Variants of a minibinder against a bacterial reverse transcriptase

Target, a bacterial RNA-directed DNA polymerase (reverse transcriptase), or possibly one domain of it: MYLNEFDWEMYRRGVKLVRYADDIVVFAKSKRAAERLLESGRKYLEGRLKLKMNAEKSKVTSIFAQKNFKFLGFCLGKNGNGIFIRAHRKSLAKAKKTLKLLTKRNRGRNVCRVMQEVKIFIRGWIGYFRVADMKRTLMSWDEWMRRRFRMYIWKQWKKPRTKVDNLKKLGIPADKAYQWGNSRLGYWRIAGSPVLKCSITNERLAAAGYFSILNYYESLHSCG

Starting binder, 64 residues: MSKINKVILEMKRLAEKYGEVYLLVIRIDSSKVAKKLYKFLKKELEEDDEDNGGEVVSRIRVKQ

The predicted pose of the binder on its target:
């Protein structure tokens, strides 16, 4: 793509012209100015070119309309330090859904292979959203993903005796290993327990190939 | 840095400078039609800026 296809000439007038995909995108200081351009464009398209504008996909929106402003997967927020960039709630939800699907227990895949698939997805997703402020969200996602991998590994052990033996090998006292290895609790609850956090530690997950979402995000900020 | 990231950073900077900023999106399914509309709107913006004294509207160069 030729870089000057983005029209930066309007910067000195307080707005930028930006092209993405087949969209025409305009930033304006006033709603009136934006609506005049929309109407002028409609008249040109319908009158001169004899085509119909897609009213559903052609609109003027305040970037702080608050309801569900979303642009290219982003929105803006405000705090005491000013304006910051956010990944839109729908973008975050979509990514979390993908991560959940990649780590489903019923896929029957080697855990290291699953970790590689997650790594590929995370590198692409974080690369796209790197300018957004989302450190706290990504810390939460790392905790959530580690719990999912603990559940994945726990299910692979299958038998209570195997679970007890592996917990002991990973440093859990025998009484707790017997208690938790024979637990009737659901796998998700057990995956969040102190016993699994202390046996299948963050360090052990990393050594097995777990790719930290937050660490990658932070690495991109040191480079750019 | 991606082109999309540059656009999003610029949106932030415009919001910081002007407070309330309005985004106009026109979706066009044909690159040929989008190019024609872009040229028209570019001319309208230049004329509007001269006539309305700083209600400047940013325009998008169309590509697909």
């Amino acid at each position: 793509m030729y870089l000057n296809e983005f029209d930066w000439e309007m910067y000195r007038r307080g707005v930028k012209l930006v092209r993405y995909a087949d969209d025409i995108v305009v930033f304006a200081k006033s709603k009136r100015a934006a609506e005049r351009l929309l109407e002028s464009g409609r008249k040109y398209l319908e009158g001169r070119l004899k085509l119909k504008m897609n009213a559903e996909k052609s609109k003027v929106t305040s970037i702080f309309a608050q309801k569900n402003f979303k642009f290219l997967g982003f929105c803006l927020g405000k705090n005491g330090n000013g304006i910051f960039i956010r990944a839109h709630r729908k973008s975050l939800a979509k990514a979390k859904k993908t991560l959940k699907l990649l780590t489903k227990r019923n896929r029957g895949r080697n855990v290291c292979r699953v970790m590689q698939e997650v790594k590929i997805f995370i590198r692409g997703w974080i690369g796209y959203f790197r300018v957004a402020d989302m450190k706290r969200t990504l810390m939460s996602w790392d905790e959530w993903m580690r719990r999912r991998f603990r559940m994945y590994i726990w299910k692979q052990w299958k038998k209570p005796r195997t679970k007890v033996d592996n917990l002991k090998k990973l440093g859990i006292p025998a009484d707790k290993a017997y208690q938790w290895g024979n637990s009737r609790l659901g796998y998700w609850r057990i995956a969040g327990s102190p016993v699994l956090k202390c046996s299948i530690t963050n360090e052990r997950l990393a050594a097995a190939g777990y790719f930290s979402i937050l660490n990658y995000y932070e690495s991109l900020h040191s480079c750019g | 840095m991606s082109k999309i990231n540059k656009v999003i950073l610029e949106m932030k900077r415009l919001a910081e400078k002007y407070g309330e900023v309005y985004l106009l999106v026109i979706r066009i399914d044909s690159s040929k039609v989008a190019k024609k509309l872009y040229k028209f709107l570019k001319k309208e913006l230049e004329e509007d800026d001269e006539d309305n004294g700083g209600e400047v509207v940013s325009r998008i160069r169309v590509k697909q």

The site combines target strands, chiefly Tyr20 to Ala28, with a hydrophobic surface that includes Ile63, Phe69 and Phe71. The binder lays its first helix over that surface, runs both its strands alongside the target's backbone, and rests its second helix near target Tyr44. All structures and effects on binding described here are computed, not measured, and may be mistaken. Each variant is made from and compared with the current lead, initially the starting binder.

With tyrosine in place of Leu23, in the binder's first strand, the modelled interface improves. Tyrosine keeps leucine's contacts with target Phe27, Phe69 and Phe71 and the backbone hydrogen bond to Thr61, and also lies against Thr61 and Ile63. The larger ring may fill this aromatic patch more fully, although the pose also shifts. This variant becomes the current lead.

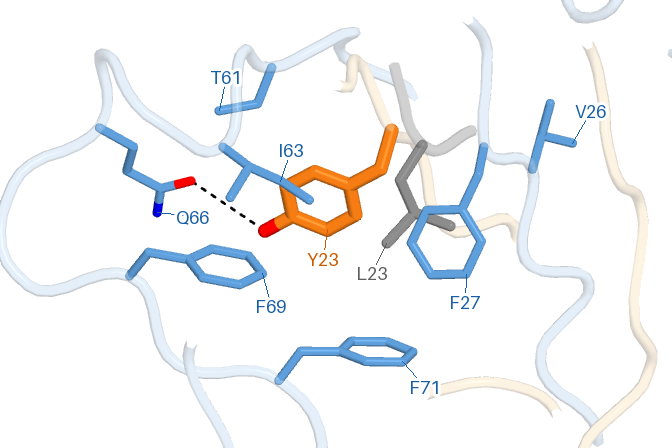
Tyrosine in place of Leu23 near target Phe27, Phe69 and Phe71, with the old side chain gray, the new one orange and target residues blue. Here and below, any dashes link polar atoms that lie close in one sampled model; the text counts only contacts that most of the models share.

Isoleucine in place of both Phe40 and Arg61 is predicted to be deleterious. In the second helix, Ile40 still meets target Tyr44 but no longer reaches Ser40. In the second strand, Ile61 gives up arginine's contact with target Tyr20 and its salt bridge to Asp22. Either loss could matter, and neither mutation is kept.

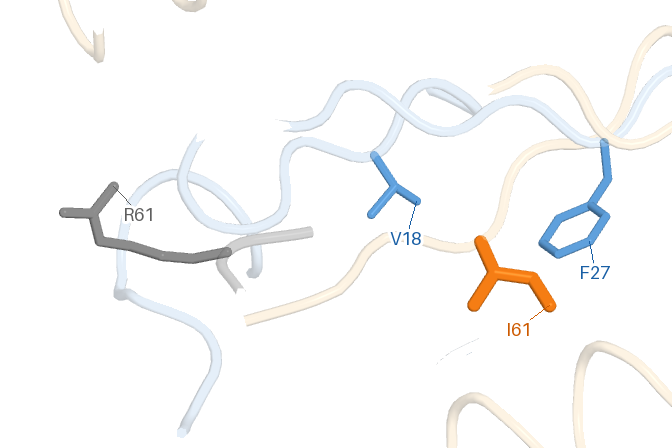
Isoleucine in place of Arg61, with target Val18 and Phe27 and the old binder overlaid on the new pose.

With aspartate in place of Glu20 and serine in place of Val56, the modelled interface deteriorates sharply. In the loop after the first helix, Asp20 preserves the hydrogen bond to target Ser62 and the contact with Phe64. In the second strand, Ser56 loses the backbone bond to target Phe27, and the pose shifts. Serine's weaker preference for strands is a plausible cause. The current lead stands.

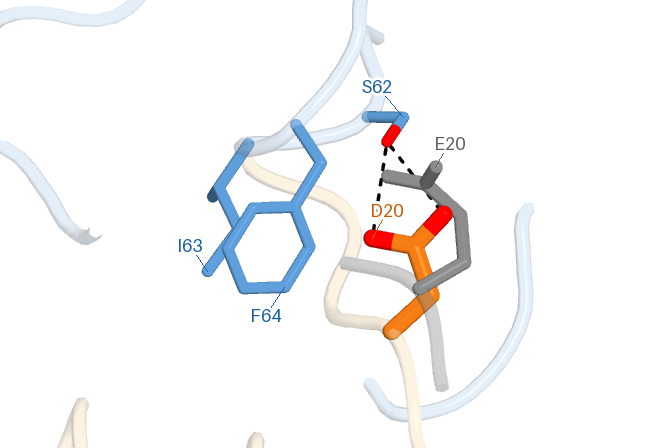
Aspartate in place of Glu20, beside target Ser62, Ile63 and Phe64.

Leucine in place of Glu20, together with tryptophan in place of Lys63, is predicted to be strongly deleterious. Leucine's side chain cannot hydrogen bond to target Ser62, and in the altered pose it sits by target Gly14, Phe27 and Ala28. Near the binder's end, Trp63 trades target Val18 and Tyr20 for Asp22. Either mutation could drive the rearrangement, and both are dropped.

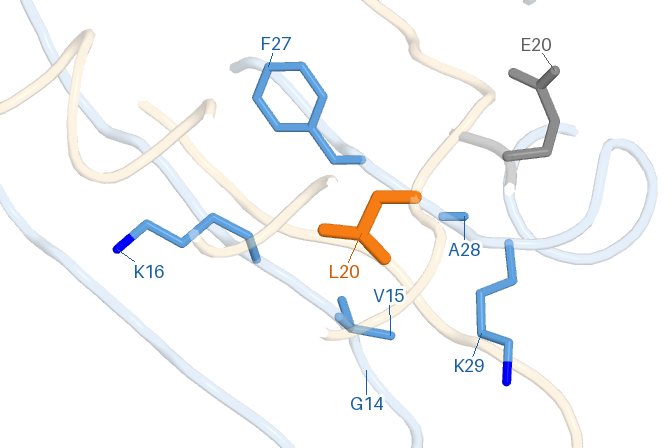
Leucine in place of Glu20 near target Gly14, Phe27 and Ala28, with the old binder overlaid on the new pose.

For serine in place of Ile26 and valine in place of Glu55, the modelled interface deteriorates greatly. Ser26, in the first strand, retains the backbone bond to target Ile24 but exchanges hydrophobic contacts with Leu38 and Met53 for a hydrogen bond to Ser58, probably a poor trade. As the pose moves, binder position 55 leaves target Ala28, Ala33 and Leu37 for Val15. The pair is not retained.

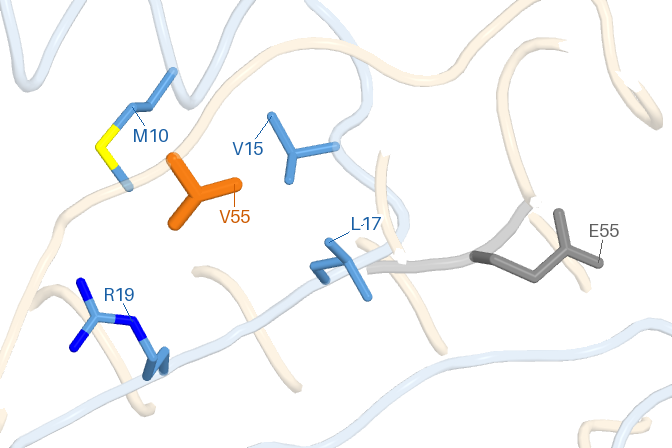
Valine in place of Glu55 near target Val15 and Leu17, with the old binder superposed on the new pose.

Glutamate in place of Tyr18, combined with threonine in place of Glu20, is predicted to be highly deleterious. At the end of the first helix, Glu18 stays against target Lys29. Thr20 loses target Ser62 and Phe64 and only grazes Lys29, and the binder shifts. Release of this loop may be responsible, though removing the aromatic ring could also contribute. The current lead is unchanged.

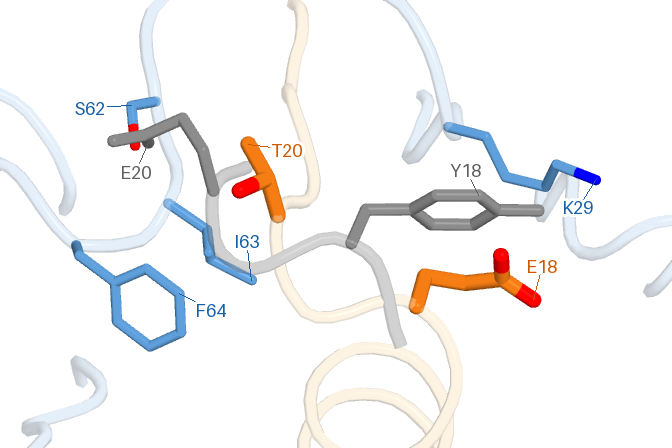
Threonine in place of Glu20 and glutamate in place of Tyr18, with target Lys29, Ser62 and Phe64.

With aspartate in place of Glu20 and valine in place of Glu55, the modelled interface improves. Asp20 holds target Ser62 and Phe64 as before and adds a hydrogen bond to the Phe64 backbone, suggesting that the shorter acid is better placed. Val55 keeps only target Ala28 among glutamate's neighbours. Both mutations pass into the current lead, with their contributions unresolved. Each appeared earlier in a much poorer variant, which points to Ser56 and Ser26 as the likely liabilities there.

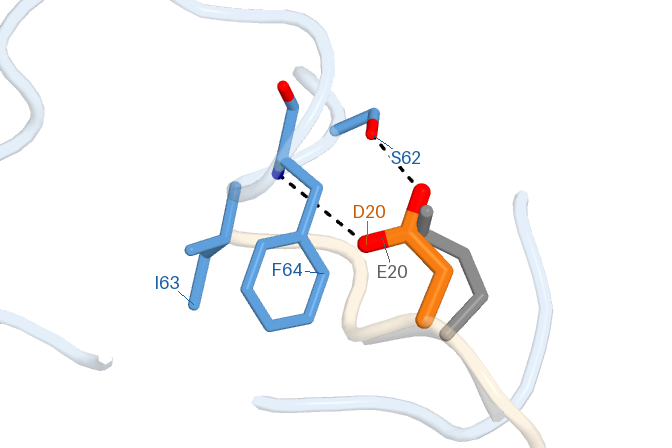
Aspartate in place of Glu20, shown with target Ser62, Ile63 and Phe64.

Tryptophan in place of Tyr22, with tyrosine in place of Gln64, is predicted to be neutral. Trp22 preserves the first strand's backbone bond to target Ala28 and its surrounding contacts, adding Thr61. The terminal Tyr64 meets target Arg19, Tyr20 and Ala21 just as glutamine does. Backbone pairing may matter more than side-chain identity at these positions. Neither mutation is adopted.

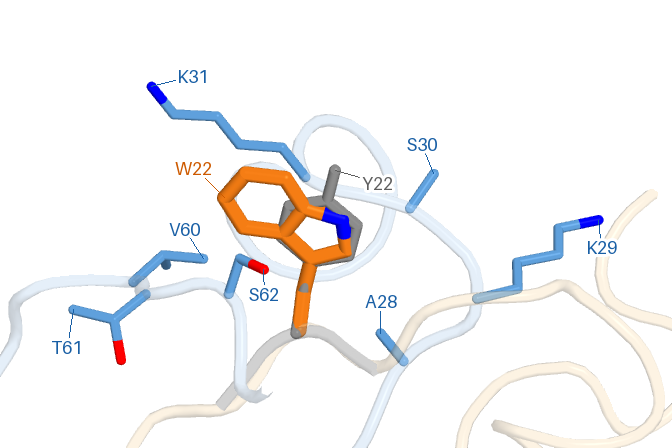
Tryptophan in place of Tyr22, among target Ala28, Lys31, Val60 and Thr61.

When the binder has phenylalanine in place of both Leu14 and Lys63, the modelled interface deteriorates. Phe14 still touches target Phe27 and Ala28, and Phe63 still touches target Val18 and Tyr20, so their own contacts do not explain the result. Binder Val7 and Met11 lose hydrophobic contacts, hinting that extra bulk unsettles the first helix. The variant is set aside.

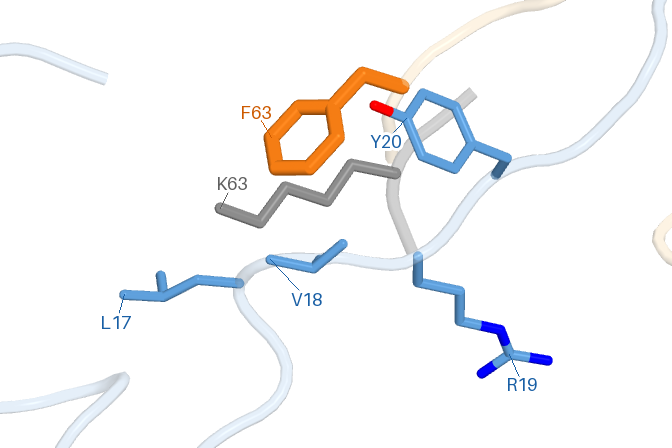
Phenylalanine in place of Lys63, beside target Val18 and Tyr20.

Leucine in place of Tyr23, together with proline in place of Lys63, is predicted to be beneficial. The restored leucine contacts the same target phenylalanines as tyrosine and keeps the backbone bond to Thr61. Pro63 loses target Val18 but stays against Tyr20, and its ring may steady the end of the strand. Because tyrosine was favored over leucine on its own, proline is the likelier contributor, although that comparison had a different background. This variant becomes the current lead.

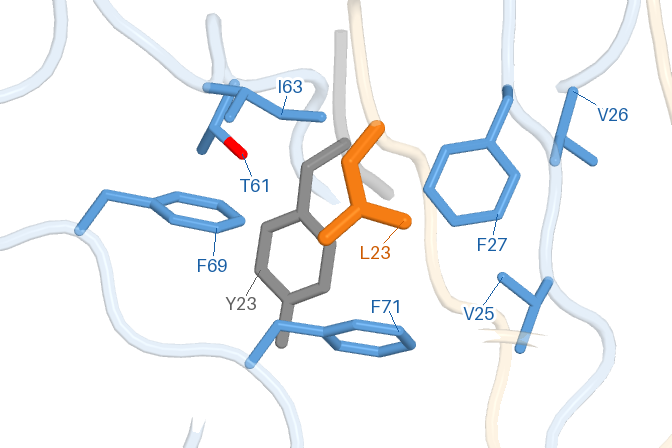
Leucine in place of Tyr23, with target Phe27, Thr61, Phe69 and Phe71.

With glutamine in place of Asn52 and asparagine in place of Ile60, the modelled interface deteriorates severely. Loop position 52, previously without a stable partner, gains a backbone bond to target Lys29. Ile60 pairs with the backbone of target Asp23 and nestles against Val25 and Leu72, whereas Asn60 only brushes the target in a shifted pose. Losing this hydrophobic anchor in the second strand probably dominates. Both mutations are discarded.

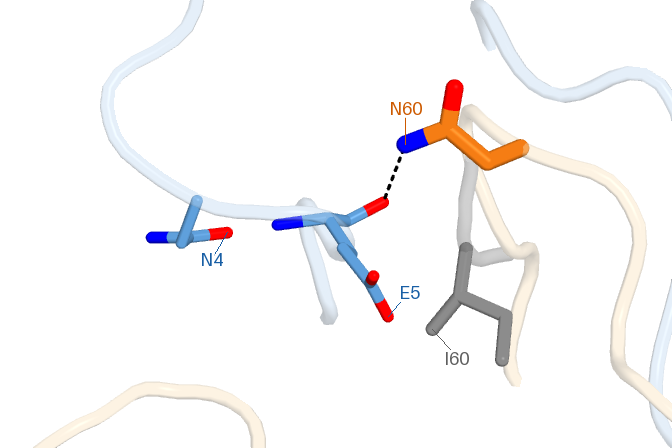
Asparagine in place of Ile60 near target Asn4 and Glu5, with the old binder overlaid on the new pose.

A variant with lysine in place of Gly19 and proline in place of Asp29 is predicted to be neutral. Before and after, these loop positions make only glancing contact, the former with target Phe64 and the latter with target Tyr20 and Ala21. Their peripheral location may explain the tolerance. The current lead stays.

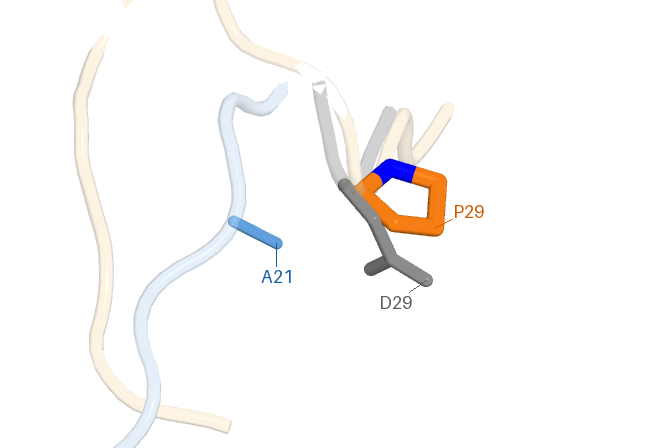
Proline in place of Asp29, next to target Ala21.

Leucine in place of Glu16 leaves the modelled interface essentially unchanged. Both side chains reach from the first helix to target Ile83, and glutamate's methylene groups may already supply the nonpolar contact available there. The mutation is not carried forward.

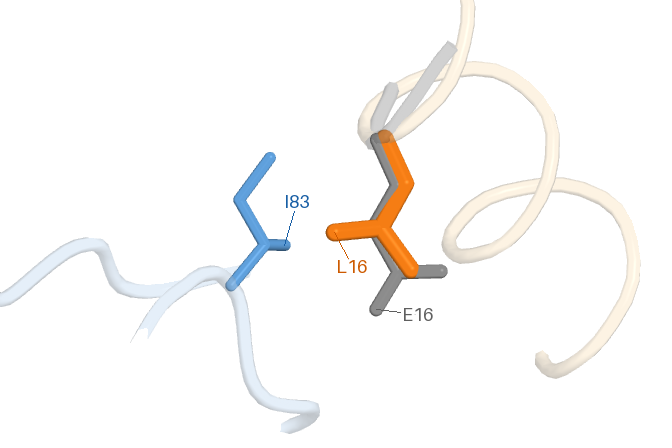
Leucine in place of Glu16, next to target Ile83.

Tryptophan in place of Val56 is predicted to be neutral. The backbone bond to target Phe27 persists and the indole adds contact with that residue, while a few contacts elsewhere lapse. Together with the serine variant, this suggests that maintaining strand pairing matters more here than size. Valine remains in the current lead.

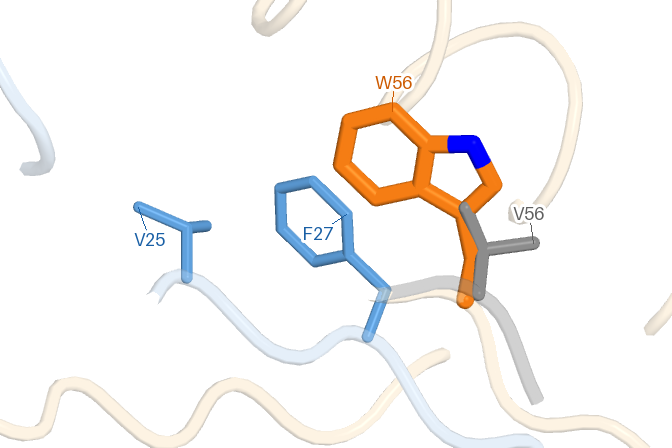
Tryptophan in place of Val56, with target Val25 and Phe27.

With tyrosine in place of Asp20 and valine in place of Leu24, the modelled interface deteriorates. In the current lead, Asp20 hydrogen bonds to target Ser62 and the backbones of Ile63 and Phe64, all of which tyrosine forfeits. The shorter Val24 keeps its backbone bond to target Val26 but loses side-chain contact with it. Both losses may count, and the pair is rejected.

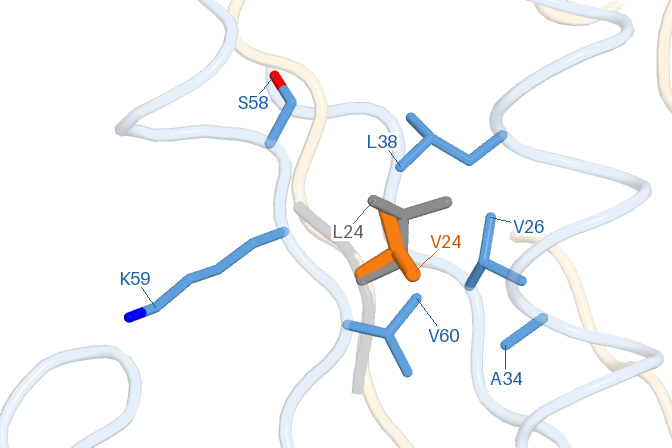
Valine in place of Leu24, among target Val26, Leu38 and Val60.

Proline in place of Ile60 is predicted to be strongly deleterious. The backbone bond to target Asp23 and the contacts with Val25 and Leu72 disappear, and the displaced residue lies against target Phe6. Proline lacks an amide hydrogen and fits poorly within a paired strand. As with asparagine, the likely cost is the joint loss of pairing and hydrophobic contact, and isoleucine is kept.

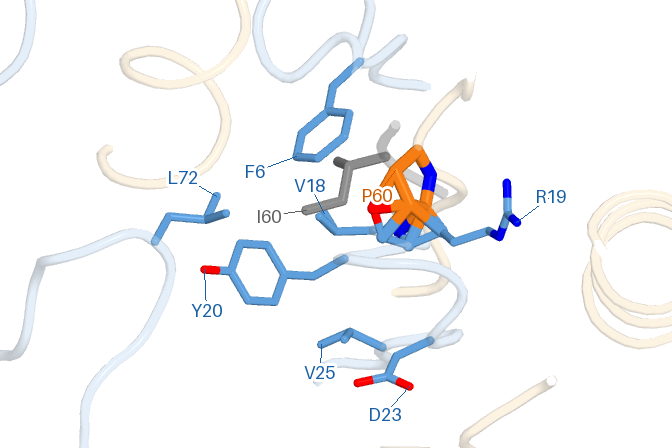
Proline in place of Ile60, with target Phe6, Asp23, Val25 and Leu72.

The best design overall carries Asp20, Val55 and Pro63, with leucine again at position 23: MSKINKVILEMKRLAEKYGDVYLLVIRIDSSKVAKKLYKFLKKELEEDDEDNGGVVVSRIRVPQ

Its interface is predicted with confidence and is greatly improved over that of the starting binder.

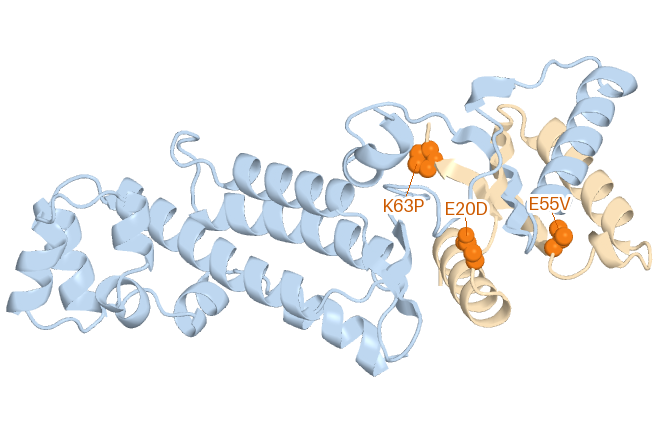
The final complex, with the target pale blue, the binder pale orange and side chains that differ from the start as orange spheres.

Against this target, the predictions favor a binder whose strands pair with the target backbone from Arg19 to Ala28 and support that pairing with hydrophobic side chains. Binder Ile60, against target Val25 and Leu72, is the clearest case. Paired mutations suggest similar roles for Ile26, against target Leu38 and Met53, and more tentatively for Leu24 and Phe40. Binder position 23 suits leucine or tyrosine among the target's phenylalanines, which Val7, Ile8 and Met11 of the first helix also cover. At position 20 the preference is for an acid, probably best aspartate, that can hydrogen bond to the target loop from Ser62 to Phe64. Val55 and Pro63 belong to the favored combination, although neither is tested alone.

The predictions disfavor proline at position 60 and, on evidence from paired mutations, small polar residues at 26, 56 and 60, loss of the acid at 20, and aromatic residues at 63. Added bulk or hydrophobicity at binder positions 16, 22, 56 and 64 is tolerated but brings no expected gain in binding.